Designing a minibinder against a bacterial GCN5 N-acetyltransferase

The target was a bacterial GCN5 N-acetyltransferase, possibly one domain of it, with the sequence: MLPLLYKYYSSGIWLTDDERDLVGVAYFAPERMTEGTWNLYLIAIHPKYQKRGRGTALLAQIEKMLVERGERILLVETSGLESFKYVRDFYHKCGFEEEARIRDFYQVGEDKIVFRKVLVT

The starting design was a 90-residue minibinder with the sequence: MKKKLKKKLLKKLKKLKKSMKKILKKMGNKETATVKVNDDDDDDDDDFYFKISKEQIRKIIKILDDLIEAIENGEQPFVTLRFFKLYLVD

In silico complex, binder last:
Amino acid sequence: MLPLLYKYYSSGIWLTDDERDLVGVAYFAPERMTEGTWNLYLIAIHPKYQKRGRGTALLAQIEKMLVERGERILLVETSGLESFKYVRDFYHKCGFEEEARIRDFYQVGEDKIVFRKVLVT
Amino acid sequence: MKKKLKKKLLKKLKKLKKSMKKILKKMGNKETATVKVNDDDDDDDDDFYFKISKEQIRKIIKILDDLIEAIENGEQPFVTLRFFKLYLVD
């Protein structure tokens, strides 16, 4: 039987923000072959609750959980298109920094932007 | 939202919803499931997993429905989504 190690460090987490209403959802998981690097694969806020700090709150909860687990880095990728500037502005506001840009990654004229936040201090 | 971008986002959201509904159906009477995640096309390497309850799956499906509806109605909801594939593990 293969050791527990493979299963242990590959486990991702789903969170829902639903204290009163179902407001948002996130999925984040470890990056393969790293020590303490995680990826945010999905974060979404119900349209009725945008601009009320719910995205910031959900992301802060994710970061708190990862800090409590001793994790080091949270990554998230998004589009470089102008129509996604509000998403990029959100990550900047939340203390993420642009770590990388891969030109024409999704298609000609659409770059991938990788944001990074250090979780340990 | 641009027509091409809207179409791409809807495709991803609808695919995720379909995968969640398939998992929910396959769970039968089980309240929790372990699900395998593949995050690229080169899927013979390491696998990612998560554990999830029926209640969580239903919440995810509902949010996805609401997001899809909003986008179809011309709204621009806050969403970041990276493509991944889901497989129920027995």

All structures and outcomes here came from computational prediction, and none was measured in the laboratory.

The first variant, K8R, was predicted to bind better than the starting design. In the binder's first helix, Lys8 had made a hydrogen bond to target Gln107 and a salt bridge with target Glu110. Arginine kept the salt bridge and gave up the hydrogen bond, resting instead against target Tyr106, as its flat guanidinium group can do with an aromatic ring. Farther away, binder Phe48 gained contact with target Pro30. The contacts alone did not establish what produced the gain. This variant became the baseline, the best design so far, on which further edits were made.

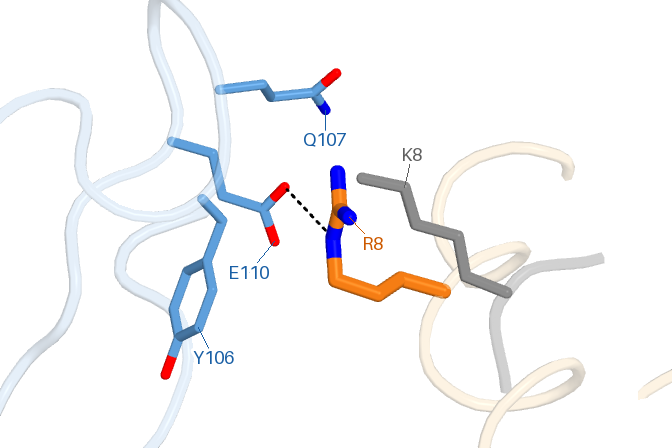
The K8R edit with target Tyr106, Gln107 and Glu110, showing the old side chain in gray, the new one in orange and the target's residues in blue. Here and below, any dashes link polar atoms that lie close in one sampled model; the text follows the consensus of the predictions, so the two can differ.

With F78L, predicted affinity was lower. Binder Phe78, in the loop before the third strand, had lain against target Ile43, Gly55, Val87 and Phe90. Leucine preserved the backbone hydrogen bonds to target Ile45 and Gln50 and packed against Ile45 and Phe90, but no longer reached Ile43, Gly55 or Val87. The smaller side chain probably underfilled this hydrophobic pocket, and the baseline kept phenylalanine.

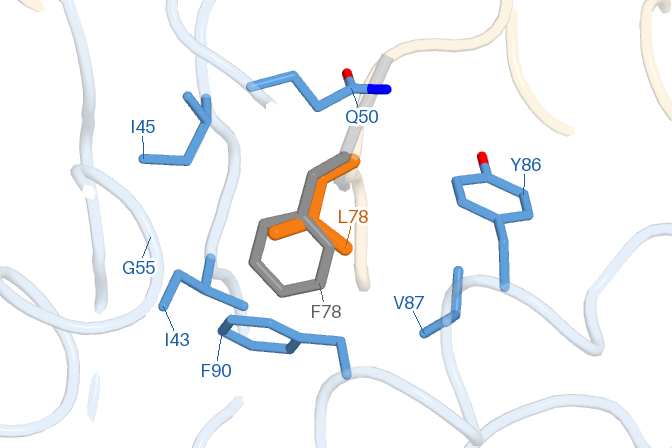
The F78L edit among target Ile43, Ile45, Val87 and Phe90.

Combining D47E with F78L was computed to be unfavorable. In the binder's acidic loop, residue 47 only grazed target Arg32 as either aspartate or glutamate. Leu78 again held its backbone bonds and its contact with target Phe90 while losing Ile43, Gly55 and Val87. Binder Asp39 also lost its salt bridge with Arg32. Since F78L had been unfavorable alone, it could account for this result without any harm from D47E.

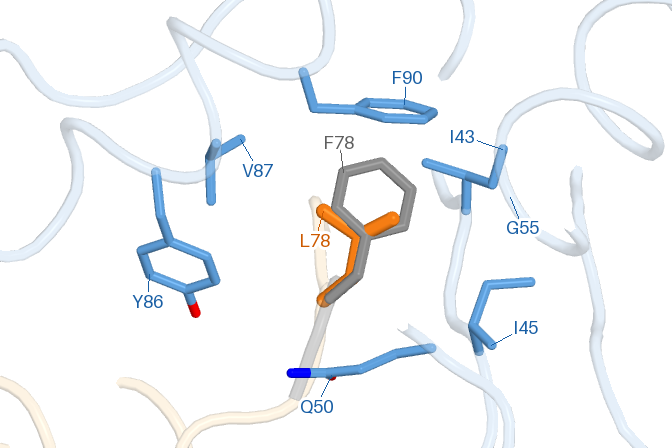
The F78L edit in the D47E and F78L variant, with target Ile43, Ile45, Val87 and Phe90.

The variant carrying F50Y and D66Q was expected to be a much weaker binder. On the binder's second strand, Tyr50 retained phenylalanine's packing against target Trp14 and Tyr27 and added a hydrogen bond to Trp14. In the second helix, Gln66 still touched target His46 but lacked the hydrogen bond that aspartate had made to it. Binder Tyr49 also lost its backbone bond to target Gly12. The added hydroxyl may have disturbed the strand pairing, or His46 may have preferred a carboxylate, but the paired edits could not separate these possibilities.

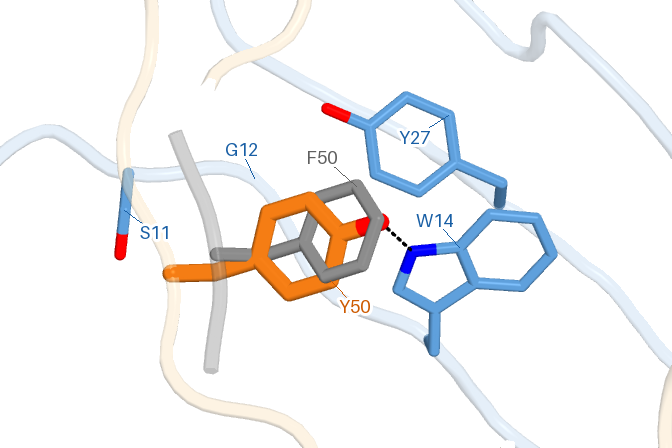
The F50Y edit beside target Gly12, Trp14 and Tyr27.

R82Q was predicted to diminish binding. Arg82, on the binder's third strand, had formed a salt bridge with target Glu77. Glutamine kept the backbone bond to target Tyr41 and the packing against Tyr41 and Glu77, and it found a hydrogen bond to target Asn39. Being neutral, however, it could not form the salt bridge, and binder Asp39 also let go of Tyr41. The new hydrogen bond was apparently a poor substitute for a positive charge beside Glu77.

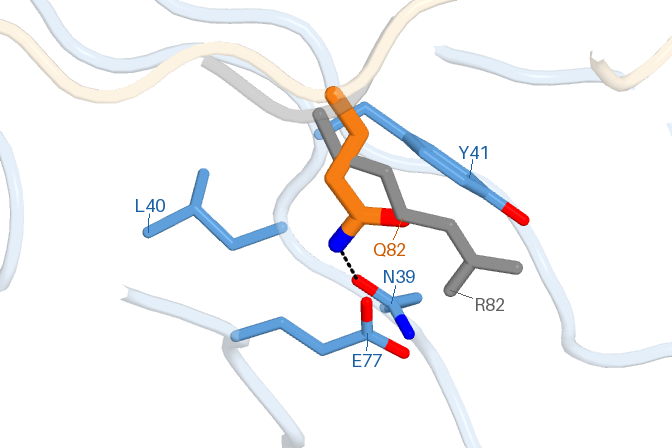
The R82Q edit with target Asn39, Tyr41 and Glu77.

Predicted affinity was far lower when Y49S and L81F were made together. Serine at binder position 49, on the second strand, preserved the backbone pairing with target Ser10 and Gly12, though a hydrogen bond to Ser11 disappeared. On the third strand, Phe81 lay against target Leu42 just as leucine had. These modest changes did not explain so large a drop. Serine supports a strand less well than tyrosine, and phenylalanine may have been too bulky, but neither edit was tested alone.

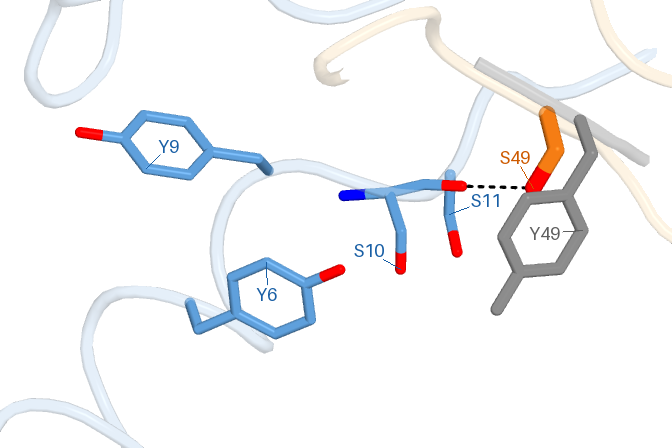
The Y49S edit near target Tyr9, Ser10 and Ser11.

K62R left predicted binding essentially unchanged. In the binder's second helix, lysine and arginine both rested against target Leu22. Each has a long aliphatic stretch beneath its charged tip, which was probably all this contact required. The baseline retained Lys62.

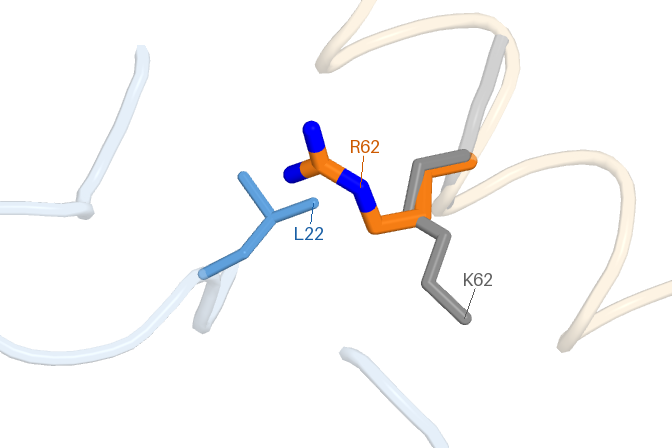
The K62R edit beside target Leu22.

The pair D43A and L81S was computed to be strongly unfavorable. Binder residue 43, in the acidic loop, had no lasting contact with the target before or after. At position 81, the small polar serine only brushed target Tyr41 and Leu42, where leucine had packed against Leu42. Other contacts shifted too, including the loss of binder Leu67's contact with target Pro47. Removing a hydrophobic side chain from the third strand was the likelier cause, although an effect of D43A could not be excluded.

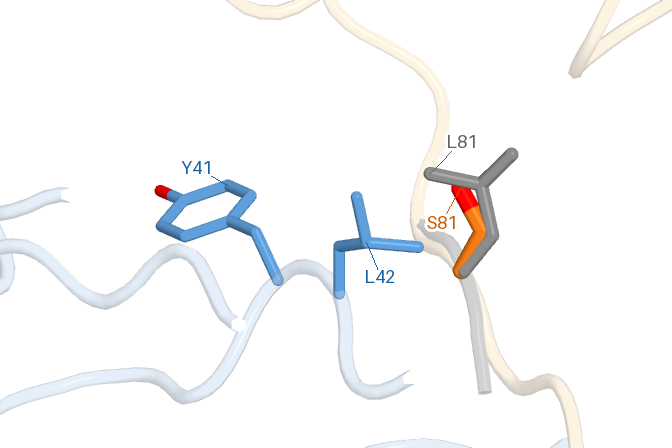
The L81S edit with target Tyr41 and Leu42.

A variant with L9G and F50K was predicted to bind worse. Leu9, in the binder's first helix, had touched target Phe84, a contact that glycine could not keep. Lys50 only skimmed target Gly12, Ile13 and Trp14, giving up phenylalanine's packing against Trp14 and Tyr27, and neighboring binder Tyr49 lost its backbone bond to Gly12. Both edits removed hydrophobic contact, and glycine also tends to destabilize helices, so either could have contributed.

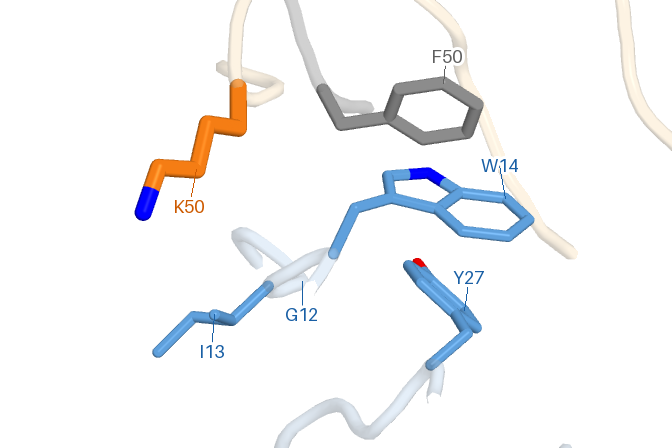
The F50K edit near target Gly12, Ile13, Trp14 and Tyr27.

The F84R variant was expected to be a weaker binder. The binder's own Phe84, in the loop after the third strand, had nestled among target Trp14, Tyr27 and Tyr41. Arginine kept only Tyr41, and binder Asp39 lost its contacts with target Arg32 and Tyr41. This aromatic cluster seemed to suit a nonpolar ring better than a flexible, charged chain.

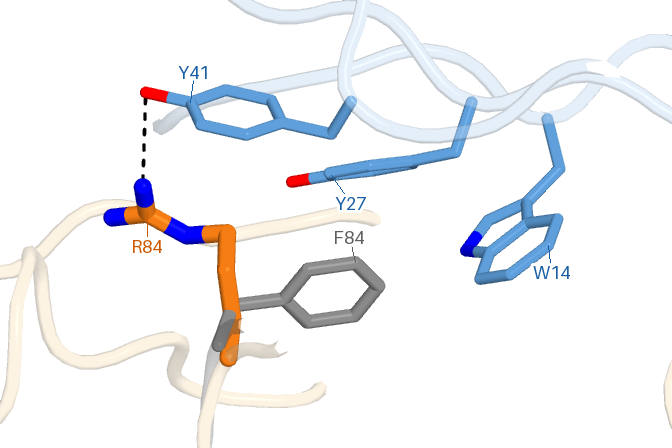
The F84R edit among target Trp14, Tyr27 and Tyr41.

K59R was predicted to diminish binding. From the binder's second helix, Lys59 had both formed a salt bridge with target Asp18 and lain against target Leu22. Arginine maintained the salt bridge but lost Leu22, suggesting that lysine's shape let it serve both neighbors. A swap that had been harmless at binder position 62 was therefore costly one helical turn away.

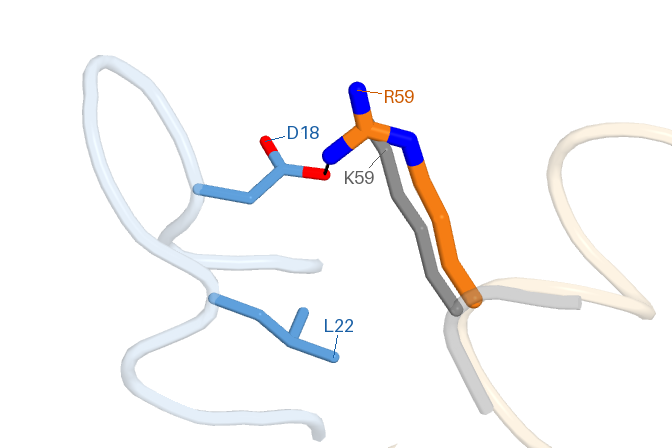
The K59R edit with target Asp18 and Leu22.

With R8N, predicted affinity stayed about the same. The short, neutral asparagine in the binder's first helix made only glancing contact with target Tyr106 and Glu110, losing both the packing and the salt bridge. The contacts did not explain this tolerance, which cautioned against crediting the earlier K8R gain to the Tyr106 contact. Arg8 stayed in the baseline.

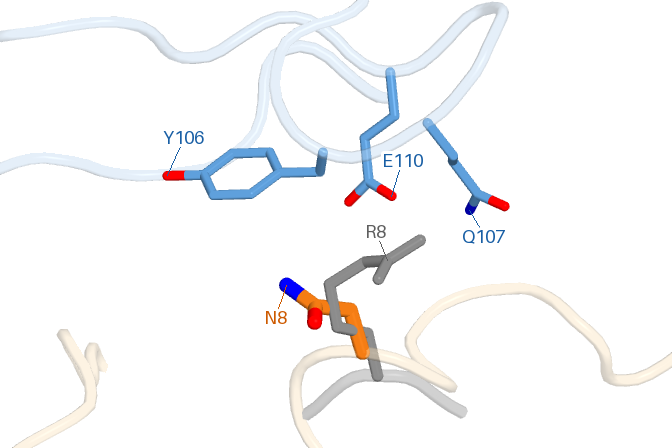
The R8N edit near target Tyr106, Gln107 and Glu110.

D46E was computed to be neutral. This residue in the binder's acidic loop made a backbone hydrogen bond with target Arg32 both before and after. Lengthening the side chain while keeping its charge evidently disturbed little, and the edit was not carried forward.

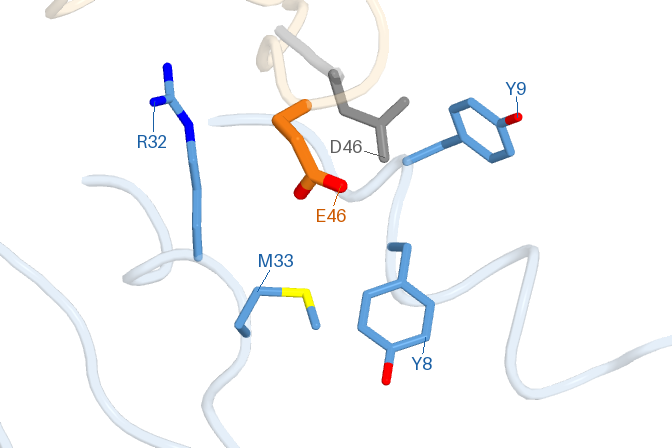
The D46E edit near target Tyr9, Arg32 and Met33.

Together, F48H and L67I were predicted to boost binding. Binder Phe48, just before the second strand, had touched target Ser10, Pro30, Glu31 and Arg32. Histidine kept Ser10 but otherwise lay against Ala29 and Tyr41 and formed a hydrogen bond to Tyr27, all on the target. In the binder's second helix, Ile67 kept leucine's contact with target Pro47 and added Ala44. Binder Asp39 lost its salt bridge with Arg32. A ring capable of hydrogen bonding and a better-fitting branched side chain were both plausible sources of the gain, and neither was isolated. Both edits joined K8R in the new baseline.

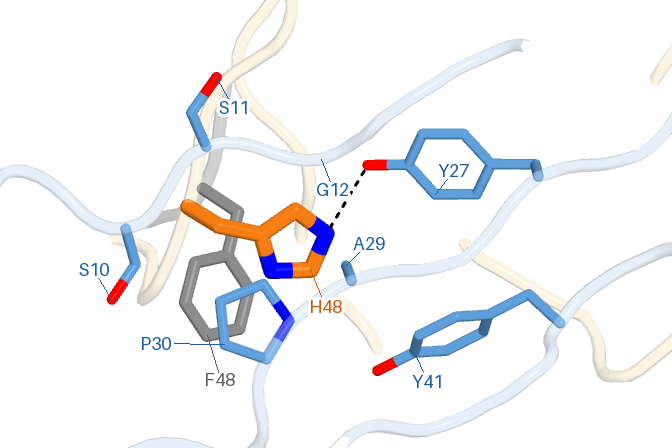
The F48H edit with target Ser10, Tyr27, Ala29, Pro30 and Tyr41.

The D45E variant was expected to bind about as well as this baseline. Asp45, in the binder's acidic loop, had no persistent target contact, and the longer glutamate merely brushed target Arg32. So slight an approach apparently added nothing, and Asp45 remained.

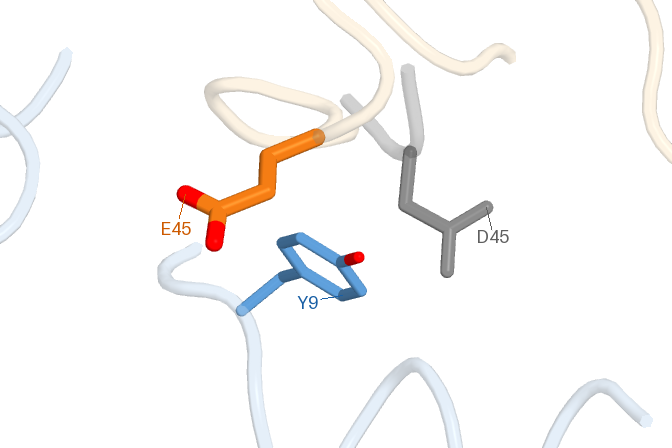
The D45E edit near target Tyr9.

D47V made no appreciable difference to predicted affinity. In the current baseline, binder Asp47 packed against target Arg32 and formed a salt bridge with it, whereas valine scarcely reached it. A salt bridge from a flexible loop may be worth little, since water competes for both charges. The baseline kept aspartate.

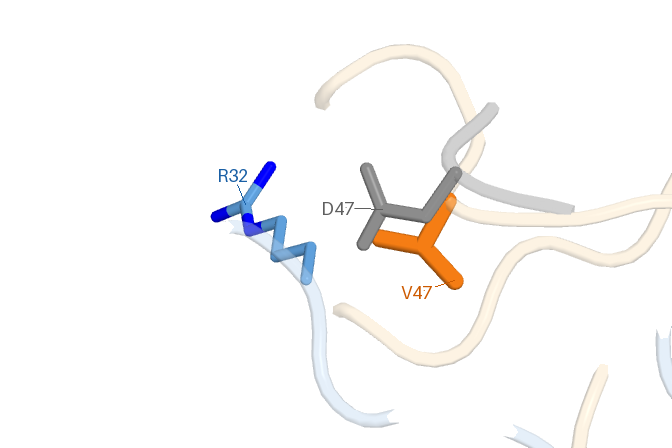
The D47V edit beside target Arg32.

L81I was also computed to be neutral, and it was not adopted. Isoleucine on the binder's third strand packed against target Leu42 as leucine had, while binder Asp47 lost its contacts with target Arg32 and binder Ile67 lost target Ala44. Alongside the variants containing serine or phenylalanine here, this suggested a preference for a medium-sized aliphatic residue, though both of those had carried a second edit.

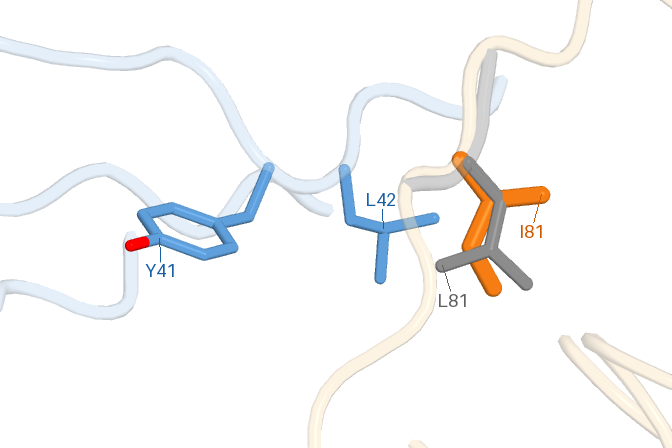
The L81I edit with target Tyr41 and Leu42.

The best design overall carried K8R, F48H and L67I. It was predicted to bind far better than the starting design, and its interface was modelled with confidence. Its sequence was: MKKKLKKRLLKKLKKLKKSMKKILKKMGNKETATVKVNDDDDDDDDDHYFKISKEQIRKIIKILDDIIEAIENGEQPFVTLRFFKLYLVD

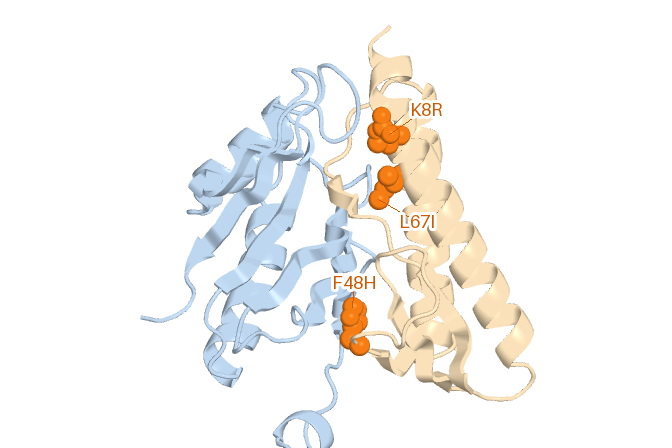
The whole final complex, with the target in pale blue, the binder in pale orange and the side chains that differ from the start as orange spheres.

Overall, the predictions favored a binder that paired its backbone with the target at Ser10 and Gly12, through binder residue 49, and at Tyr41, Ile43 and Ile45, through binder residues 82, 80 and 78. Around this framework, single edits supported phenylalanine at binder position 78, in the pocket of target Ile43, Val87 and Phe90, and at binder position 84, against target Trp14, Tyr27 and Tyr41. They also supported binder Arg82 beside target Glu77, and binder Lys59 spanning target Asp18 and Leu22. Leucine and isoleucine served equally at binder position 81, against target Leu42.

Paired edits gave less certain support for keeping the binder's Leu9, Tyr49, Phe50 and Asp66, and for combining its His48, near target Tyr27, with its Ile67, near target Pro47. Arginine was preferred to lysine at binder position 8, although asparagine did about as well as arginine. Binder positions 45 to 47 and 62 tolerated the substitutions tried. The predictions argued against shrinking the binder's well-packed hydrophobic side chains or making them polar or charged, against removing the positive charge facing target Glu77, and against assuming that a conservative swap or an extra hydrogen bond would always be safe.